Biochemist: The target is bacterial holo-[acyl-carrier-protein] synthase: MIIGIGTDIIEIERVQRSLDKGDKFQNLVYHPDEIKICENNSNTVSSYSGRFAAKEAFLKALGTGWSGNMKISEIIIKNDSKGKPYIEVEGEVRNIVNQMDVRNIHLSISHSKMYATAFVILEK

The starting minibinder is: MSLRELAERILRSPPSFSDALEFAERLLDEGYEELWVQFLDAMQGSNIEEMKEIARAVLEILKEEE

Structure prediction before any mutation:
């Protein structure tokens, strides 16, 4: 049963401006493992932008407000052996996912030259 | 949405994470780098009251610039 749907679209240039001002934005938003992956990508800002859109789509799909100890970096975009992106959750985000009885998290990310977009479905 | 409207949104209720990020990015874009740093630190600590204090400070600055 689908219990949440979220989508987001972001200008890659907007993400670039945030990253250009130092490390605080990236350390707030991204898990260290994600930072390592993005920094080794030839399209670094596009990689960060797709992950940002995915995290925002996920939060919209949850439909919850900001709860105490939740951190956006606990929403972790990884890739399987075929390069397909998927979401893992940690910490307080995992607790919320379990409380909602979410069984499956579906993710799709697309890029154009100027935009990144993501779509998330939460299924119980 | 204007910086004023974003600040007011922070004050009306516990902000969503998306609202807080939008406000933070607008602070940087409009040259409020010291407040942007303070706001990211408040976000990192999930300190809603500090986020609201920063939003109030922004509104006071904007009143002076009218």
């Amino acid at each position: 049963m689908i219990i949440g749907i979220g989508t987001d679209i972001i200008e890659i240039e907007r993400v670039q401006r945030s990253l250009d001002k130092g490390d605080k934005f990236q350390n707030l938003v991204y898990h260290p493992d994600e930072i390592k992956i993005c920094e080794n990508n030839s399209n670094t800002v596009s990689s960060y932008s797709g992950r940002f859109a995915a995290k925002e789509a996920f939060l919209k799909a949850l439909g919850t407000g900001w709860s105490g100890n939740m951190k956006i970096s606990e929403i972790i975009i990884k890739n399987d052996s075929k390069g397909k992106p998927y979401i893992e959750v940690e910490g307080e985000v995992r607790n919320i996912v379990n409380q909602m009885d979410v069984r499956n998290i579906h993710l799709s990310i697309s890029h154009s030259k100027m935009y990144a977009t993501a779509f998330v479905i939460l299924e119980k | 949405m204007s910086l004023r409207e974003l600040a007011e949104r922070i004050l009306r209720s516990p902000p969503s994470f998306s609202d807080a990020l939008e406000f933070a990015e607008r602070l940087l874009d409009e040259g409020y780098e010291e407040l942007w740093v303070q706001f990211l630190d408040a976000m990192q600590g999930s300190n809603i009251e500090e986020m609201k204090e920063i939003a109030r400070a922004v509104l006071e600055i904007l009143k002076e610039e009218e």

Every structure here, and every gain, loss or tie, is computed rather than measured.

The first mutant has V37->Q and L40->V, at binder helix 3 residues resting against target K24. Does predicted binding survive intact?

Structural biologist: Yes, essentially intact. Q37 has no stable partner and V40 shifts to target L28, suggesting V37 is dispensable. The starting design remains the running best.

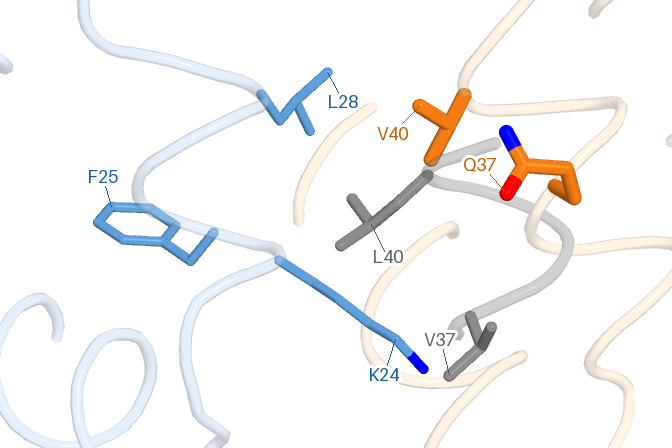
V37->Q and L40->V (old side chains gray, new orange) beside target K24, F25 and L28 (blue). Only one of the repeated predictions is pictured each time, with dashes for its possible hydrogen bonds; only those that persist from model to model count as bonds in the text.

Biochemist: In helix 2, A20 lies against target W66 and E22 grazes target R14. How's binding affected by A20->K with E22->R?

Structural biologist: Negatively, in the prediction. No reliable pose emerges, so contacts cannot explain why.

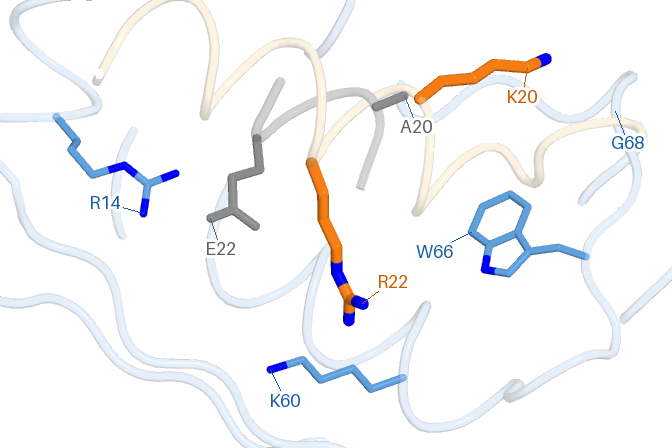
A20->K and E22->R near target R14 and W66.

Biochemist: F17 touches target L59, W66 and I72, while M43, Q44 and M51 together cover target L28 and W66. Sort F17->V, M43->F, Q44->W and M51->I, combined: stronger, weaker or no change.

Structural biologist: No appreciable change is predicted, so none is kept. V17 meets target F52, E56, W66 and I72, and the others retain their partners. Perhaps staying hydrophobic suffices in this combination.

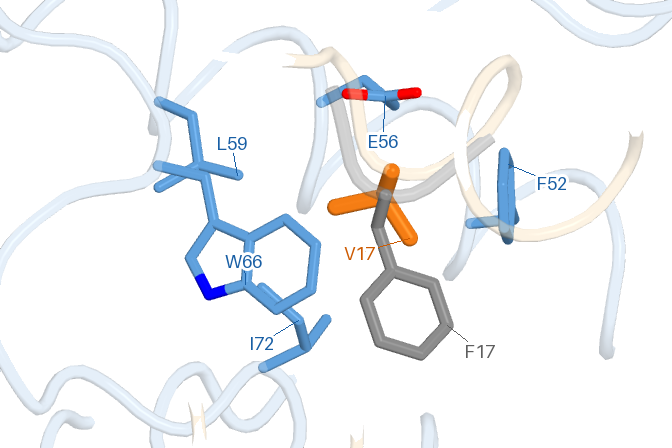
F17->V near target F52, W66 and I72, with the old binder overlaid on the new pose.

Biochemist: L40 leans on target K24, and loop residue S46 skims the target's W66 loop. Would L40->M with S46->P likely compromise the hold?

Structural biologist: Unlikely; the predicted hold tightens greatly, making this the running best. M40 stays against target K24, and P46 settles onto target W66 and N69. Proline may stiffen the binder's loop, though either edit could be responsible.

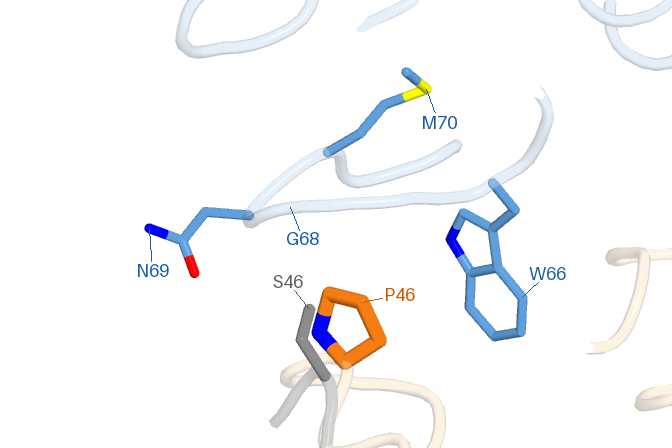
S46->P beside target W66 and N69.

Biochemist: Loop residue S16 brushes target W66. If S16->T were the only difference from the running best, would binding remain the same?

Structural biologist: Yes, about the same, as modelled. T16 is equally peripheral, so its extra methyl probably adds little. S16 stays.

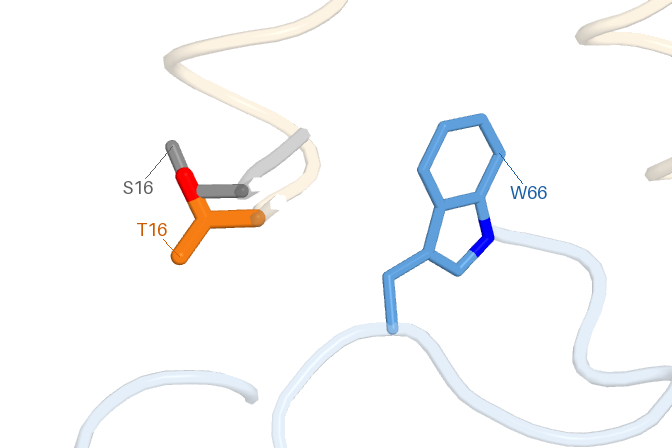
S16->T beside target W66.

Biochemist: M43, in helix 3, spans target L28 and W66. Does binding survive M43->I intact?

Structural biologist: No, it is predicted to weaken sharply. I43 keeps both partners, but binder A20 loses target W66. Branching near the backbone may fit poorly where flexible methionine sat.

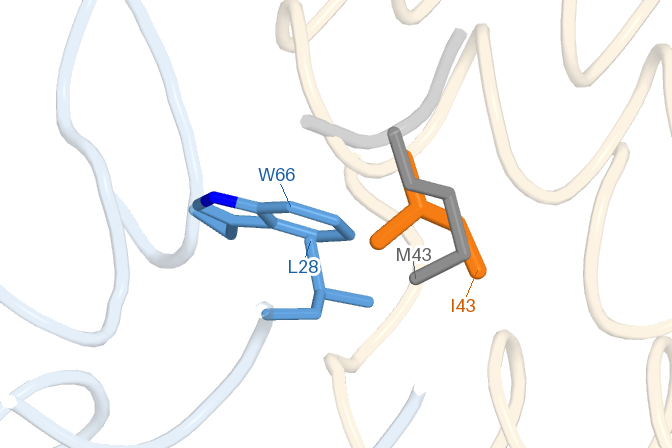
M43->I beside target L28 and W66.

Biochemist: M43's neighbor Q44 also touches target L28. How's binding affected by M43->L with Q44->Y?

Structural biologist: Very negatively, by the prediction. Both retain their partners, but binder M40 and D41 lose target K24. Leucine, like isoleucine, may lack the reach of methionine or phenylalanine, though tyrosine could share the blame.

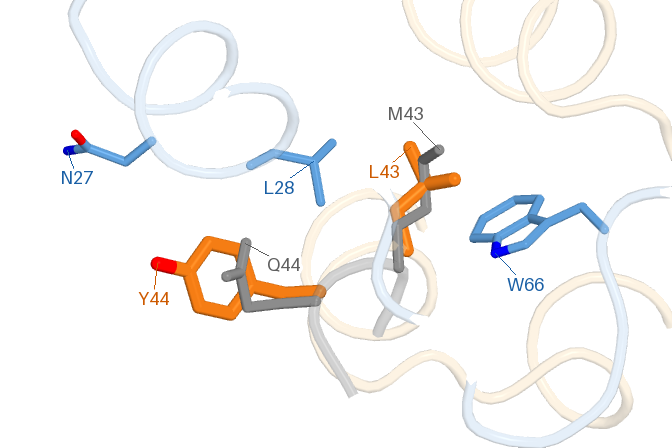
M43->L and Q44->Y near target N27, L28 and W66.

Biochemist: I48, in helix 4, currently has no stable target contact. Which bin for I48->H: stronger, weaker or no change?

Structural biologist: A stronger predicted binder, and the new running best. H48 lies against target W66 and hydrogen-bonds to the target's G68 backbone. A ring with polar nitrogens plausibly suits a loop offering both aromatic surface and free backbone.

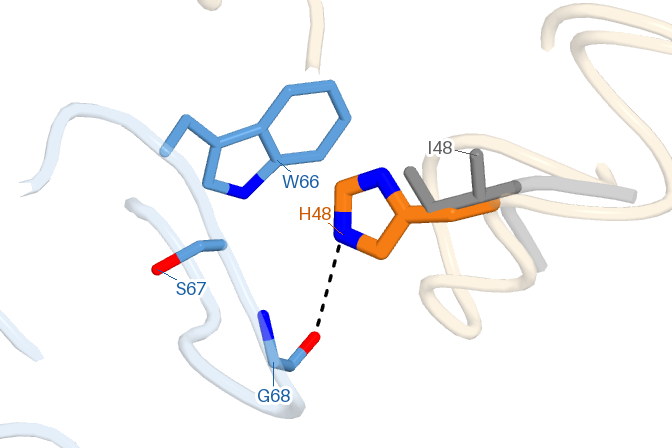
I48->H beside target W66, S67 and G68.

Biochemist: E25, in helix 2, hydrogen-bonds to target S18 and touches target K21; P46 covers target W66, N69 and M70. Would E25->H with P46->H likely compromise the hold?

Structural biologist: Yes, the prediction is a severe loss. H25 keeps the hydrogen bond, but H46 retains only target N69. Reduced loop packing, or removing an acid from basic surroundings, could explain it.

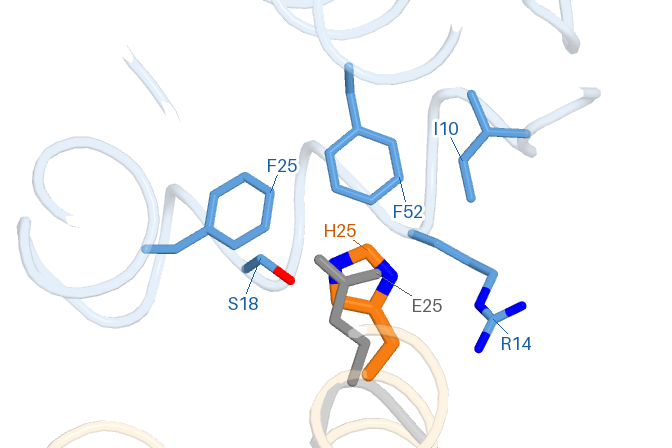
E25->H near target R14, S18 and F25, with the old binder overlaid on the new pose.

Biochemist: F17, in helix 2, nestles among target L28, V29, F52, W66 and I72. With F17->D as the only difference, would binding remain the same?

Structural biologist: No, computed binding falls steeply, and the binder cannot be placed with confidence. Burying a charge in that hydrophobic pocket is probably costly.

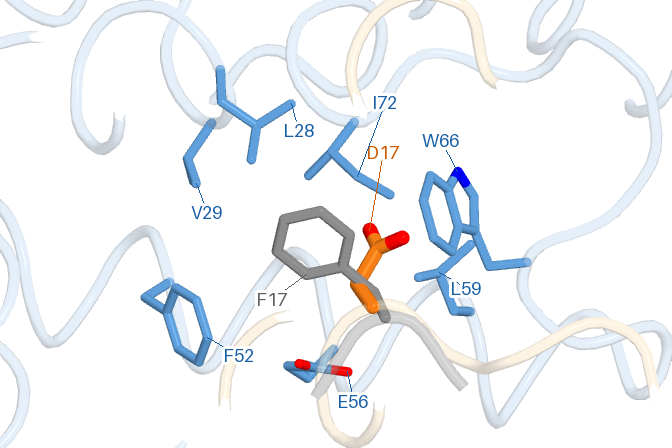
F17->D overlaid on the earlier pose, among target L28, F52, W66 and I72.

Biochemist: F17 fills that pocket, A20 touches target W66, E25 meets target S18 and K21, and D41 pairs with target K24. Does binding survive F17->L, A20->V, E25->G and D41->S intact?

Structural biologist: No, modelled binding weakens greatly. V20 keeps target W66, but L17 loses it, and G25 and S41 have no lasting partners. Poorer pocket filling, lost acids and helix-loosening glycine may all contribute.

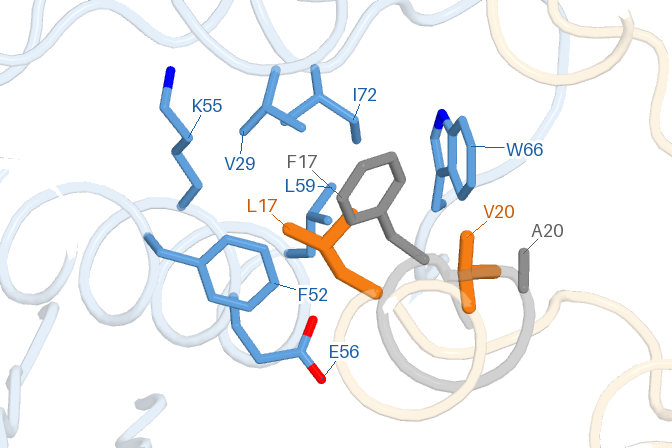
F17->L and A20->V near target F52, W66 and I72.

Biochemist: E22 hardly reaches target R14, and G45, in helix 3, just skims target K71. How's binding affected by E22->D with G45->T?

Structural biologist: Positively, in the prediction, and both join the running best. D22 forms a salt bridge with target R14, while T45 remains marginal. The shorter acid may position its charge better, though its effect isn't isolated.

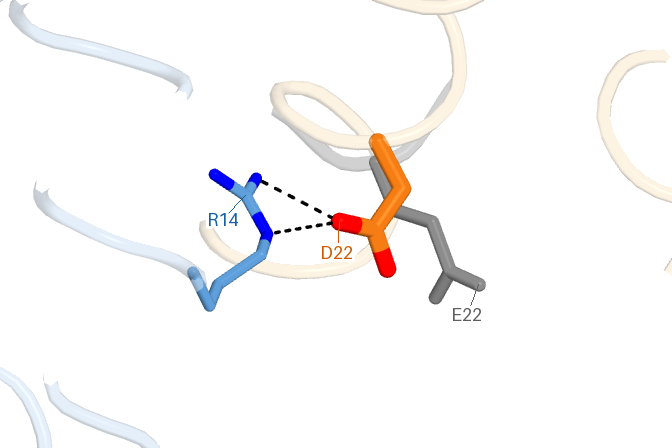
E22->D beside target R14.

Biochemist: H48 engages target W66 and the target's G68 backbone. Sort H48->I: stronger, weaker or no change.

Structural biologist: Weaker, as computed. I48 only grazes target G68, and its side chain cannot hydrogen-bond, supporting the idea that histidine's polar ring matters.

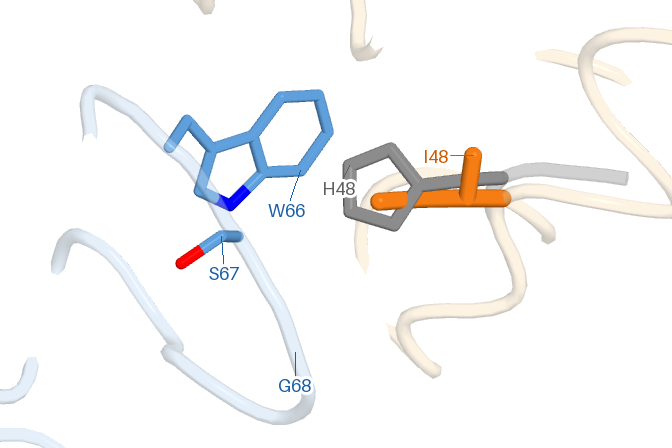
H48->I beside target W66 and G68.

Biochemist: L21, in helix 2, contacts target R14, F25 and F52; M40 contacts target K24 and L28. Would L21->D with M40->Y likely loosen the hold?

Structural biologist: Yes, a large loss is expected. D21 pairs with target R14 but leaves target F52, while Y40 adds target F25. The salt bridge may not repay placing a charge beside aromatic rings, although tyrosine could also hurt.

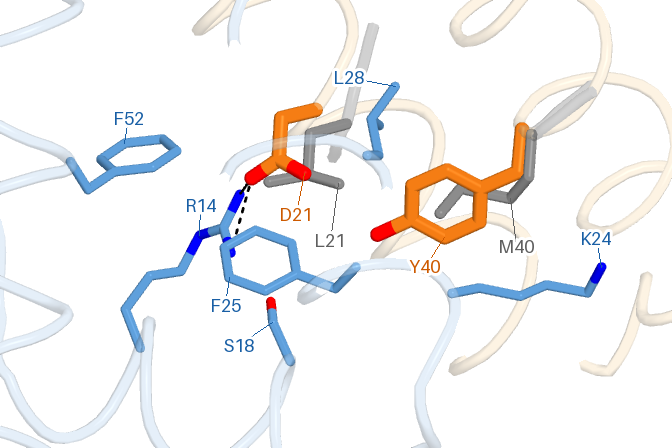
L21->D and M40->Y near target R14, F25, L28 and F52.

Biochemist: Binder S18 hydrogen-bonds to target E56, and E25 engages target R14, S18 and K21. Binder L28 and W36 touch target K21 and K24, respectively. If S18->M, E25->D, L28->H and W36->Y were the only differences, would binding remain the same?

Structural biologist: No, predicted binding increases, and all four enter the running best. M18 lies against target I10, R14 and F52; D25 and H28 preserve the earlier contacts, and Y36 makes little contact. Added hydrophobic burial may help, but no edit can be credited alone.

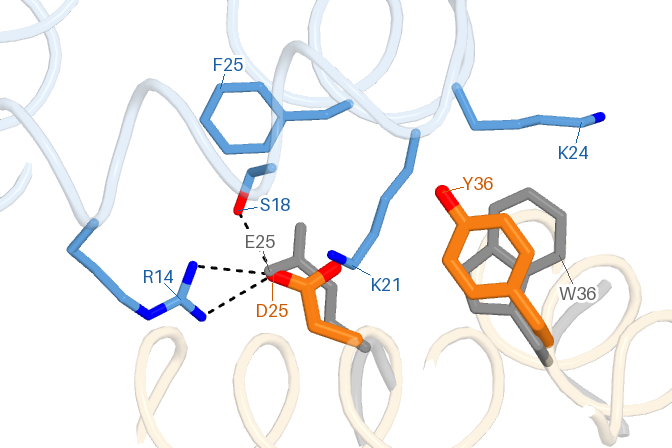
E25->D and W36->Y near target R14, S18, K21 and K24.

Biochemist: D25 holds target R14, S18 and K21, and M51, in helix 4, rests on target W66. Does binding survive D25->S with M51->K intact?

Structural biologist: No, it drops heavily in the prediction. S25 loses the salt bridge and hydrogen bond, while K51 still touches target W66. Either the missing acid or the new charge beside tryptophan could be costly.

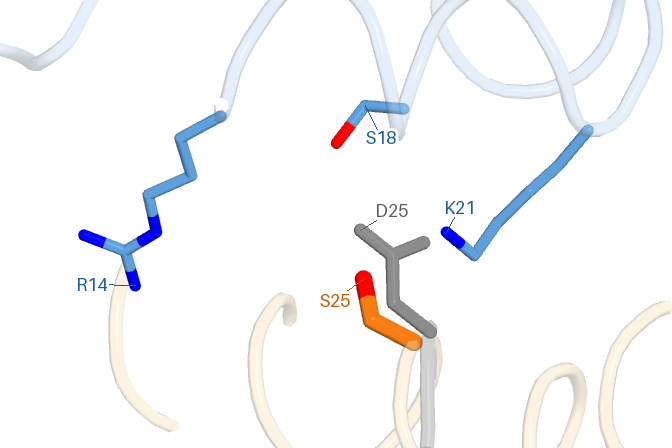
D25->S near target R14, S18 and K21.

Biochemist: D22 pairs with target R14, and H28 touches target K21. M40 covers target K24, F25 and L28, and P46 meets target N69 and K71. How's binding affected by D22->E, H28->D, M40->Y and P46->N?

Structural biologist: Negatively, as modelled. E22 and Y40 keep those partners, D28 bridges to target K21, and N46 hydrogen-bonds to target G68. Binder D41 loses target K24, but the contacts offer no clear explanation.

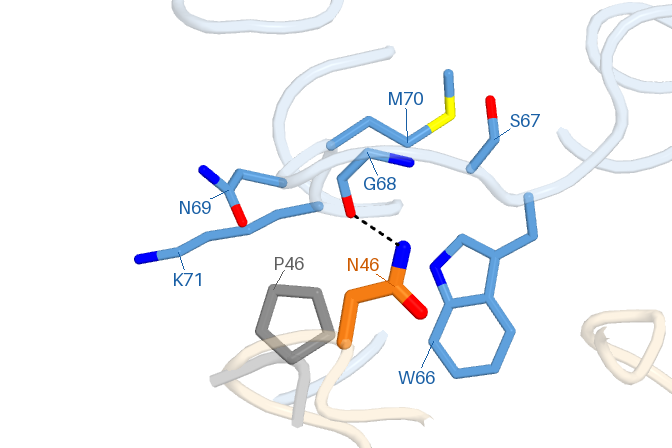
P46->N beside target W66, G68, N69 and K71.

Biochemist: D25 bridges to target R14, H28 and D29 engage target K21, and H48 holds target W66 and G68. Sort D25->Q, H28->D, D29->K and H48->V, together: stronger, weaker or no change.

Structural biologist: A weaker predicted binder. Q25 hydrogen-bonds to target R14 and S18, and D28 pairs with target K21, but K29 and V48 largely disengage. Losing H48 and the earlier salt bridges plausibly outweighs the gains.

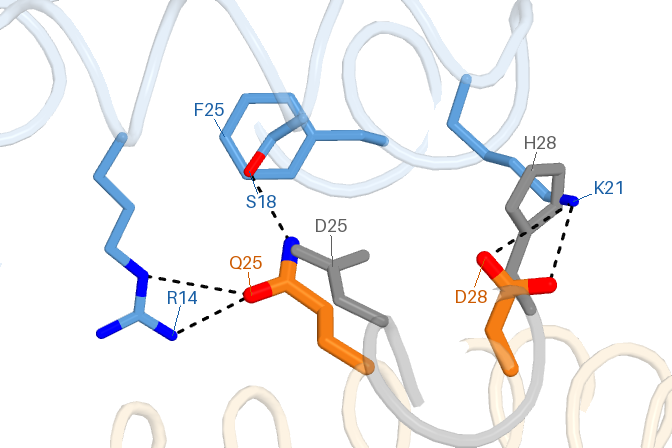
D25->Q and H28->D near target R14, S18 and K21.

Biochemist: Which design is best overall?

Structural biologist: The one carrying S18->M, E22->D, E25->D, L28->H, W36->Y, L40->M, G45->T, S46->P and I48->H. Its interface is confidently modelled, and its predicted binding far exceeds the start's: MSLRELAERILRSPPSFMDALDFADRLHDEGYEELYVQFMDAMQTPNHEEMKEIARAVLEILKEEE

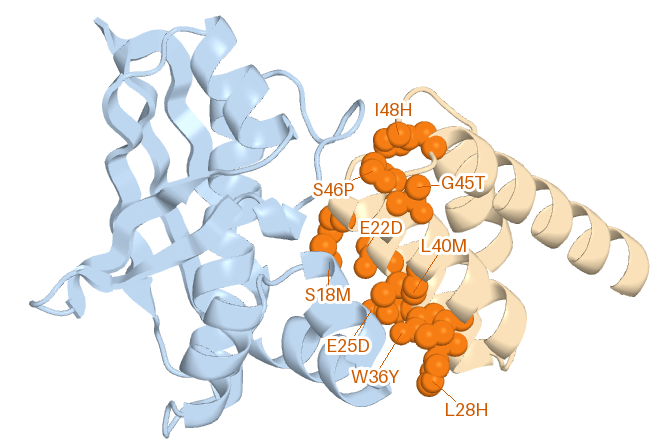
The final complex, with the target pale blue, the binder pale orange and changed side chains as orange spheres.

Biochemist: What does this target want from a binder?

Structural biologist: The predictions favor a hydrophobic center: binder F17, M18 and L21 around target F52, M40 and M43 on target L28, and A20 and M51 against target W66. Along the target's W66 loop, they favor a hydrogen-bonding ring at binder position 48 and, less certainly, proline at 46. At the rim, they favor acids at binder positions 22, 25, 29 and 41, facing target R14, K21 and K24.

Single edits argue against aspartate at binder position 17 and isoleucine at 43 or 48. Combined edits suggest also avoiding charges at 20, 21 and 51, leucine at 43, tyrosine at 40, and loss of the acid at 25.